The target is an OmpH family outer membrane protein from a Gammaproteobacteria bacterium: MVRKKSKKWLLPAVLLLSLSSQAELKIVVINAEQAILQSEEGKAKIEAIRTAVEADELKIQSLSDQMKSLQERLAKDAEVISDGEKQKLQKEIEDLNIDAQFELQKYQKKGNELQQDLMREMTPKLQAVLQDLIEVEGYDLVMPRAGLLYTNAKHNITRKVTEKLNEKQ

We start from this minibinder of 63 residues: DFDDELERFFFRQDLGHNMRKYKLKIKVAGAAGDEELYEEYKEKYEELEEEFEEEMEEEEEEE

Co-folded model of the target and the binder:
Amino acid sequence: MVRKKSKKWLLPAVLLLSLSSQAELKIVVINAEQAILQSEEGKAKIEAIRTAVEADELKIQSLSDQMKSLQERLAKDAEVISDGEKQKLQKEIEDLNIDAQFELQKYQKKGNELQQDLMREMTPKLQAVLQDLIEVEGYDLVMPRAGLLYTNAKHNITRKVTEKLNEKQ
Amino acid sequence: DFDDELERFFFRQDLGHNMRKYKLKIKVAGAAGDEELYEEYKEKYEELEEEFEEEMEEEEEEE
């Protein structure tokens, strides 16, 4: 008696399942750079970059500190040193500034090159992880977060991609 | 095009490095006594800092 009513109800339920299955797209959003940089390997590579440029930063800071010391000496002793001594100190500051500008250019170039190398190394790993997730999860579209005015957080897979990057290495 | 997307986003990785670069530039300009350049670099640093804060706010909203 109760089973006859369930038979009639099953036909509508089958139709609803078919419509839902055919109409639903799996769209996800990713911030690829954030996924890489928040991964354990990405963090380690960033730290290696910081270490690799540390000597250049310290040299620039040392040159700046020497320049500051000479400026303070000029300000403190302005009324007791000769014009010749003032010109000598100003020349030393100028020479140090030239050296600092060279070191700043080197710092910028080295940092840019190391960051490009990081992305070149991590891109194939990200692509492999993302391909695996697309196949397992059945994603139909993967969109960059950049350029979207709004997305619901439920679509964002950045953290899941980071976790998968960590599993592979 | 996935590779192009990652290359497009490389600039956002540079925000941290550019901020450190401008901190050093500000320090050097101040030590050199170049007031005009000091103020110029300070303004550029503040623009980068604001851009970095906007990026962090967008990431929090996505969570």

The site is a long, mostly helical surface, and the binder lays its first helix along it. Near the start of that helix, F2, L6 and F10 meet a stretch of the target running from Q115 to L130. The middle crosses the target's Y107, and the far end reaches its S64, D65 and Q71.

Every structure and outcome here is a computer prediction, and none has been measured. Substitutions are always in the binder, and each design is built on and compared with the best so far, which we call the reference.

We begin with D14->L, K27->Q and A32->V. Next to the reference, this design is predicted to bind far worse. The binder's D14 only grazed the target's N112 and Q115, but K27 formed a salt bridge with the target's D65, and A32 hydrogen bonded through its backbone to the target's Q71. Glutamine cannot keep a salt bridge, and valine may crowd the helix end. With no reliable complex to inspect, we cannot apportion the blame.

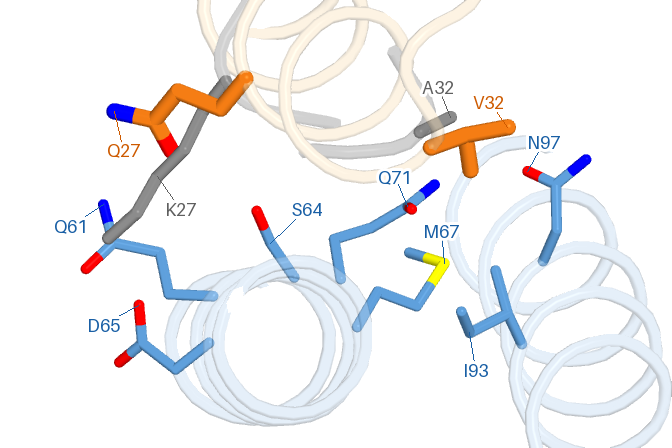
K27->Q and A32->V near the target's S64, D65 and Q71, with old side chains in gray, new ones in orange and target residues in blue. Only one of the repeated predictions is pictured each time, with dashes for its possible hydrogen bonds; the text follows the consensus of the predictions, so the two can differ.

Under L6->T, predicted affinity holds steady. Leucine rested against the target's T123 and L126. With the smaller, polar threonine the binder shifts, and position 6 hydrogen bonds to the target's Q34 and Q38, while the binder's K21 leaves the target's Y107. One set of contacts seems to pay for another, and we keep leucine.

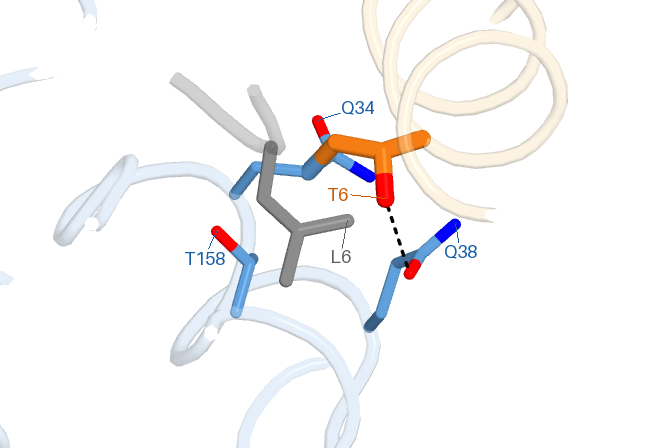
L6->T with the target's Q34 and Q38, the old binder laid onto the new pose.

For R12->Y, V28->E and A32->V together, the prediction is a large regression from the reference. R12 hardly reached the target's E33, whereas V28 sat against its A100 and L104, an uncomfortable place for a charged glutamate. But no convincing pose emerges, and A32->V has now appeared in both large losses, so it is also a suspect.

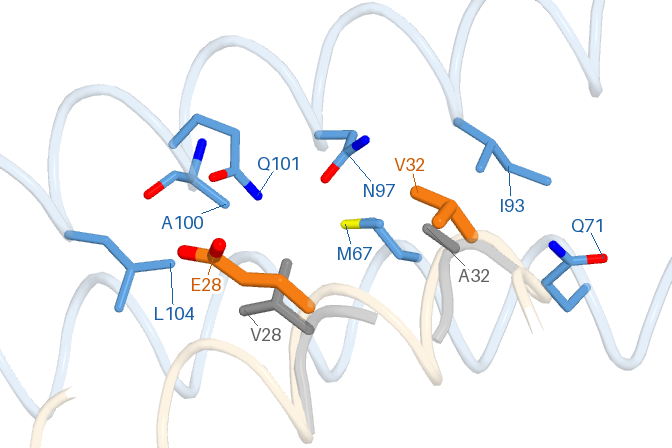
V28->E and A32->V near the target's Q71, A100 and L104, the variant laid onto the earlier pose.

The F2->I design is expected to bind as well as the reference. Phenylalanine touched the target's L126, Q127 and L130. Isoleucine gives up L130, while the binder's L6 picks up the target's M119 and V28 picks up its M67. The aromatic ring appears dispensable, but with no gain the reference stays.

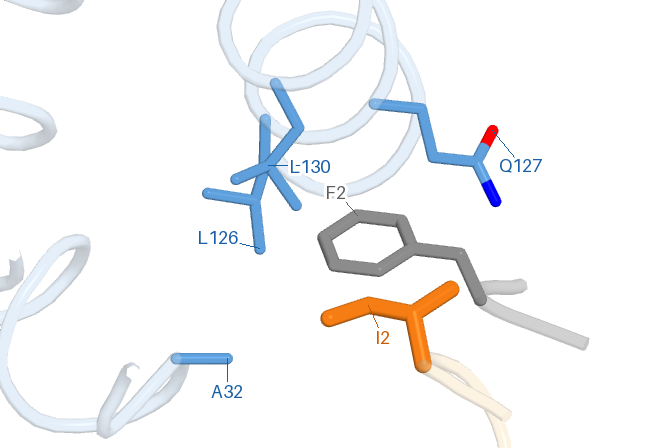
F2->I beside the target's L126, Q127 and L130.

With L6->I and L24->H, computed affinity drops sharply. L6 lay on the target's T123 and L126, and L24 nestled among its E57, I60 and Y107. Isoleucine keeps the hydrophobic character of leucine, while histidine brings a polar ring to a largely greasy patch. That makes position 24 the likelier cause, though the model offers no dependable pose to check.

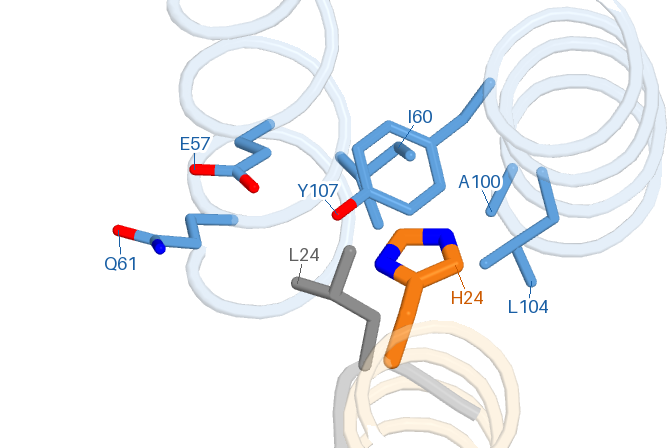
L24->H among the target's E57, I60 and Y107, the variant laid onto the earlier pose.

Now take F9->R with H17->L, which the model rates a large step back from the reference. F9 leaned on the target's E33, and H17 on its Y107 and G111. Arginine might in principle pair with E33, but it replaces a hydrophobic face with a charge, and leucine removes the flat, polar ring at position 17. The binder is no longer placed with any certainty, and either change could be responsible.

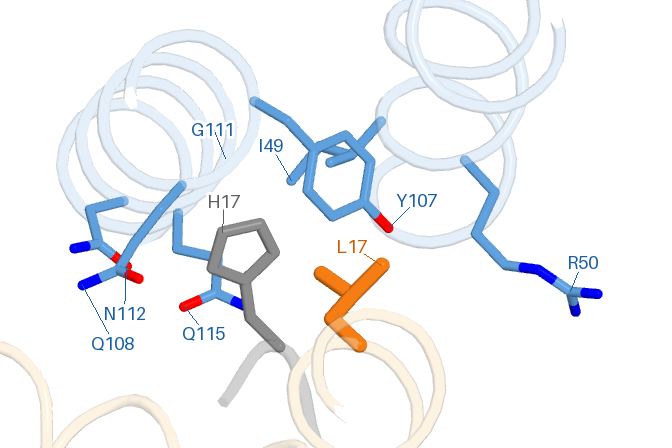
H17->L near the target's Y107, Q108 and G111.

With L6->I alone, the binder is predicted to hold the target just as well as the reference does. Isoleucine keeps the target's T123 and trades L126 for M119. We do not carry it forward, but its harmlessness here points to L24->H as the trouble in the earlier pair.

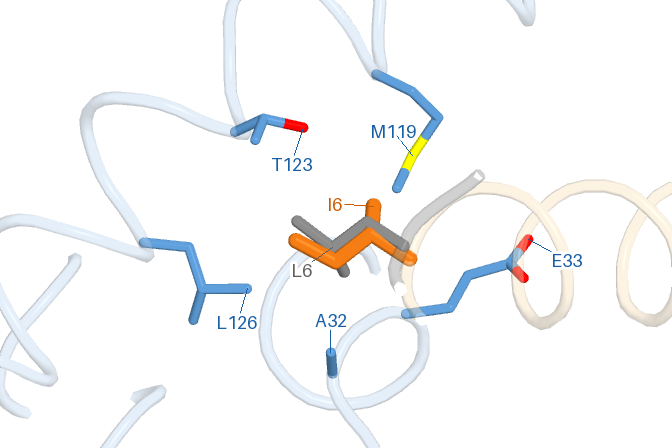
L6->I beside the target's M119, T123 and L126.

Under F2->Y and F10->M, modelled affinity is unchanged. The contacts, however, are quite different. Position 2 leaves the target's L126, Q127 and L130 for R159, and position 10 leaves Q115 and M119 to brush L37. These contacts do not explain why the loss costs nothing, and both phenylalanines stay.

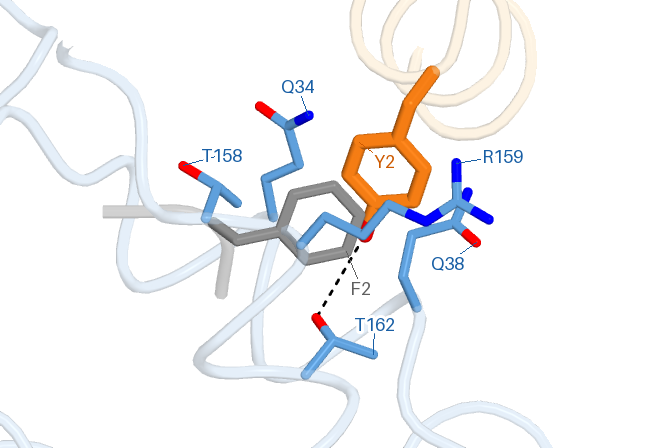
F2->Y near the target's R159, the old binder laid onto the new pose.

For F9->L, the prediction is an improvement on the reference. Phenylalanine contacted the target's E33, and leucine keeps that contact while adding M119. A smaller, more flexible hydrophobic side chain probably fits better against the methionine. This is a lone substitution, so it earns the credit, and the design becomes our reference.

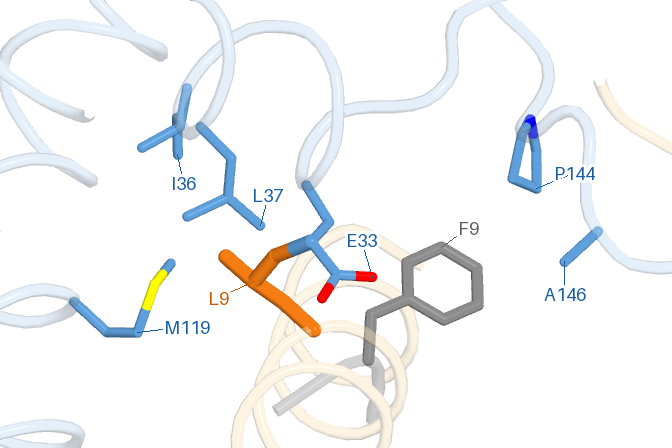
F9->L with the target's E33, I36, L37 and M119.

Next to that reference, the design with D14->S and K21->L is predicted to bind better. Where aspartate skimmed the target's N112 and Q115, serine hydrogen bonds to Q115 through both backbone and side chain. Leucine meets the target's Y107 and Q108 as lysine did, but without bringing a charge to the aromatic ring. The binder's L6, F10 and L24 also gain contacts. Either substitution could drive the gain, and we carry both forward.

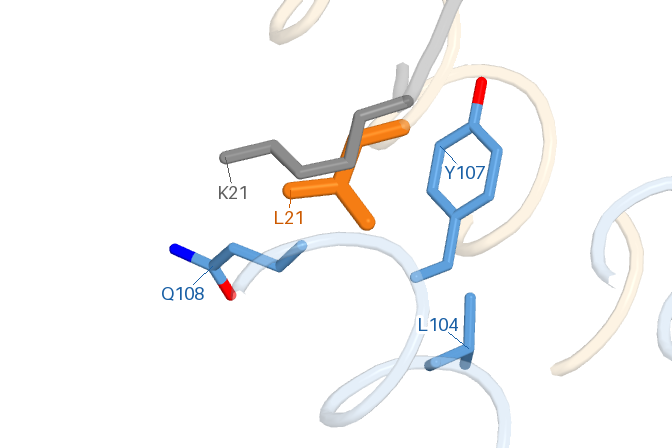
K21->L against the target's L104, Y107 and Q108.

Under E5->Q, expected affinity stays level. Glutamate rested on the target's P144, and glutamine does the same while also reaching the target's A32. The negative charge seems unimportant here, and the reference stands.

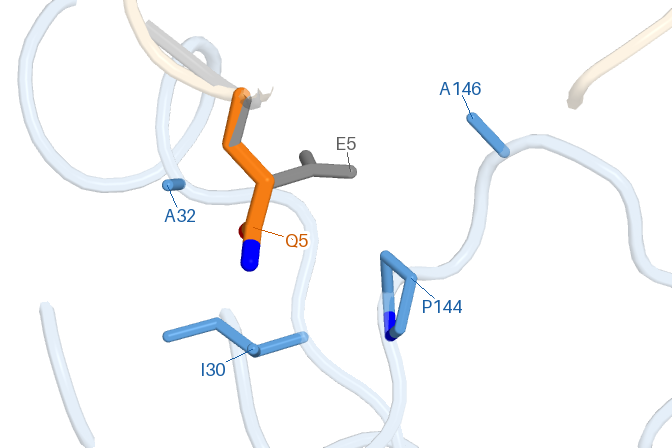
E5->Q beside the target's A32 and P144.

For S14->Q, the model sees no change from the reference. The backbone hydrogen bond to the target's Q115 survives, while the one from the serine side chain goes. So that hydroxyl is probably not essential, though we keep it.

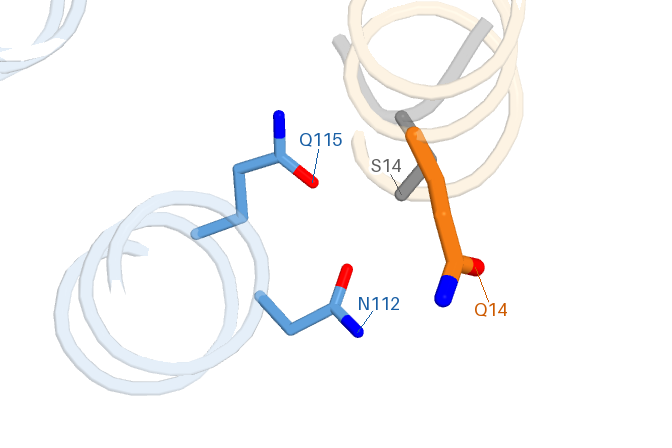
S14->Q beside the target's N112 and Q115.

The design with E5->Q, H17->F and G33->L is predicted to bind on a par with the reference. Histidine hydrogen bonded to the target's backbone at Y107 and Q108. Phenylalanine cannot, but it spreads across Y107, Q108, G111 and Q115, which may compensate. Q5 only just reaches the target's P144. L33 settles against the target's Q71, while the binder's A32 loses its hydrogen bond there. We adopt none of them.

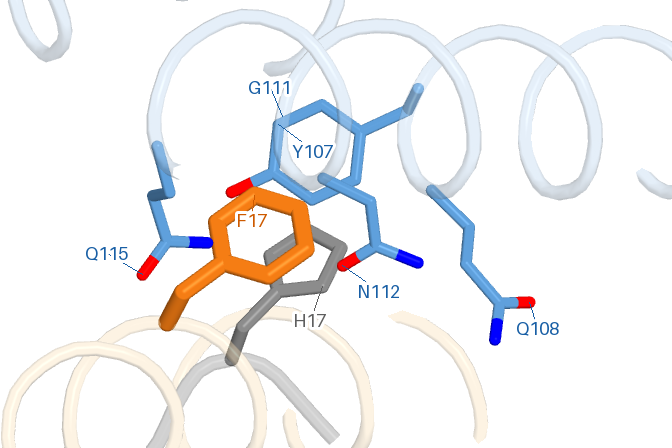
H17->F against the target's Y107, Q108, G111 and Q115.

With D1->S, R8->A and H17->F, computed affinity again holds. Position 1 has no lasting contact either way, and alanine gives up the faint touch of R8 on the target's E33. F17 makes the same trade of hydrogen bonds for packing. Elsewhere the binder's F2, E5 and L6 lose contacts while F10, R12 and E62 gain them. The reference stays, and position 17 appears to accept either ring.

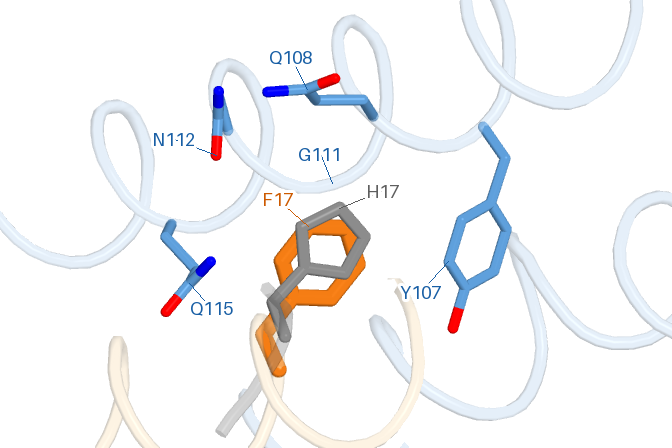
H17->F, here accompanying D1->S and R8->A, with the target's Y107, Q108, G111 and Q115.

For E5->Y, F10->H and V28->T, we get a steep predicted regression from the reference. The binder adopts a different pose. Position 5 loses the target's P144, position 28 loses A100 and L104, and position 10 abandons Q115, Q116 and M119 for the distant Q71 and I93. Making two hydrophobic contacts more polar is a plausible cause, although we cannot separate the three substitutions.

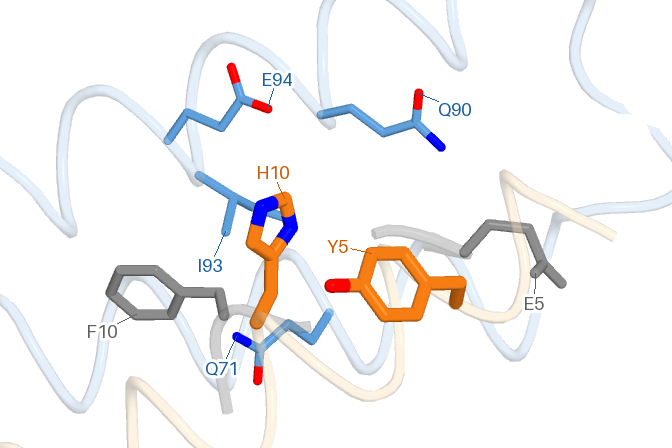
F10->H and E5->Y with the target's Q71, Q90, I93 and E94, the old binder laid onto the new pose.

Compared with the reference, the design with D1->S, F2->I and Q13->L is expected to bind better. Position 1 still sits clear of the target, and I2 keeps the target's L126 and Q127 without L130. Leucine at 13 preserves glutamine's packing and backbone hydrogen bond with the target's Q115, and adds a hydrophobic partner, the target's I46. Since F2->I was neutral earlier, Q13->L is the likeliest contributor, though it is never tested alone. All three enter the new reference.

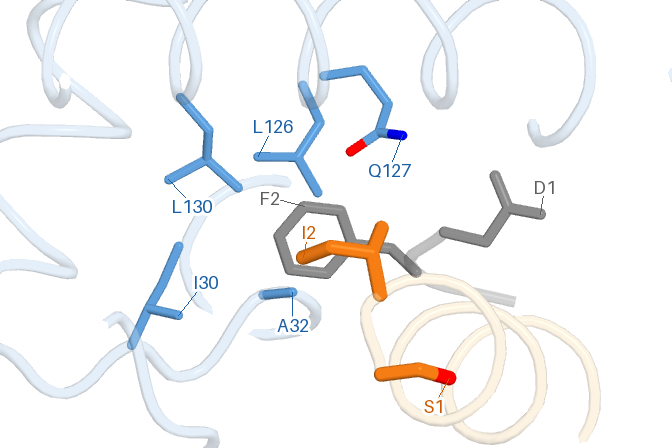
F2->I and D1->S near the target's L126, Q127 and L130.

Under G33->L, predicted affinity does not move. This glycine, in the loop after the binder's first helix, scarcely touched the target's Q71, and leucine lies against it. An extra contact at the rim apparently adds little, so glycine stays.

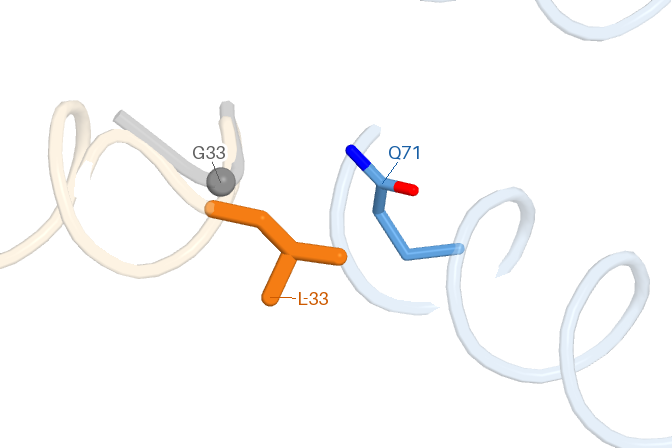
G33->L beside the target's Q71.

The best design overall therefore carries D1->S, F2->I, F9->L, Q13->L, D14->S and K21->L. It is predicted to bind far better than the start, with a confidently modelled interface: SIDDELERLFFRLSLGHNMRLYKLKIKVAGAAGDEELYEEYKEKYEELEEEFEEEMEEEEEEE

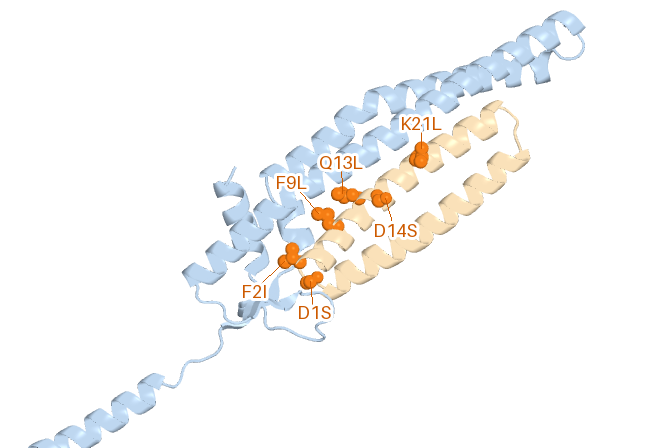
The whole final complex, with the target in pale blue, the binder in pale orange and side chains that differ from the start as orange spheres.

So what does this target want? The predictions favor a long helix with a largely hydrophobic face. The clearest case is the binder's L9, which ends up against the target's E33, I36, L37 and M119. They also favor L13 reaching the target's I46, L21 on its Y107, and a neutral polar residue at 14 beside its Q115, though these gains came in combinations.

Further along, they favor keeping the binder's L24 against the target's I60 and Y107, and V28 against its A100 and L104. Binder position 17 takes histidine or phenylalanine, and position 10 takes phenylalanine or, with altered contacts, methionine. Positions 2 and 6 are more forgiving, and extra contacts at 5 and 33 bring no predicted benefit.

The main things to avoid are polar or charged side chains at binder positions 9, 24 and 28, and valine in place of the binder's A32. It also seems prudent to preserve the salt bridge from K27 to the target's D65. These warnings all come from designs with several substitutions, and the one about position 24 is the best supported.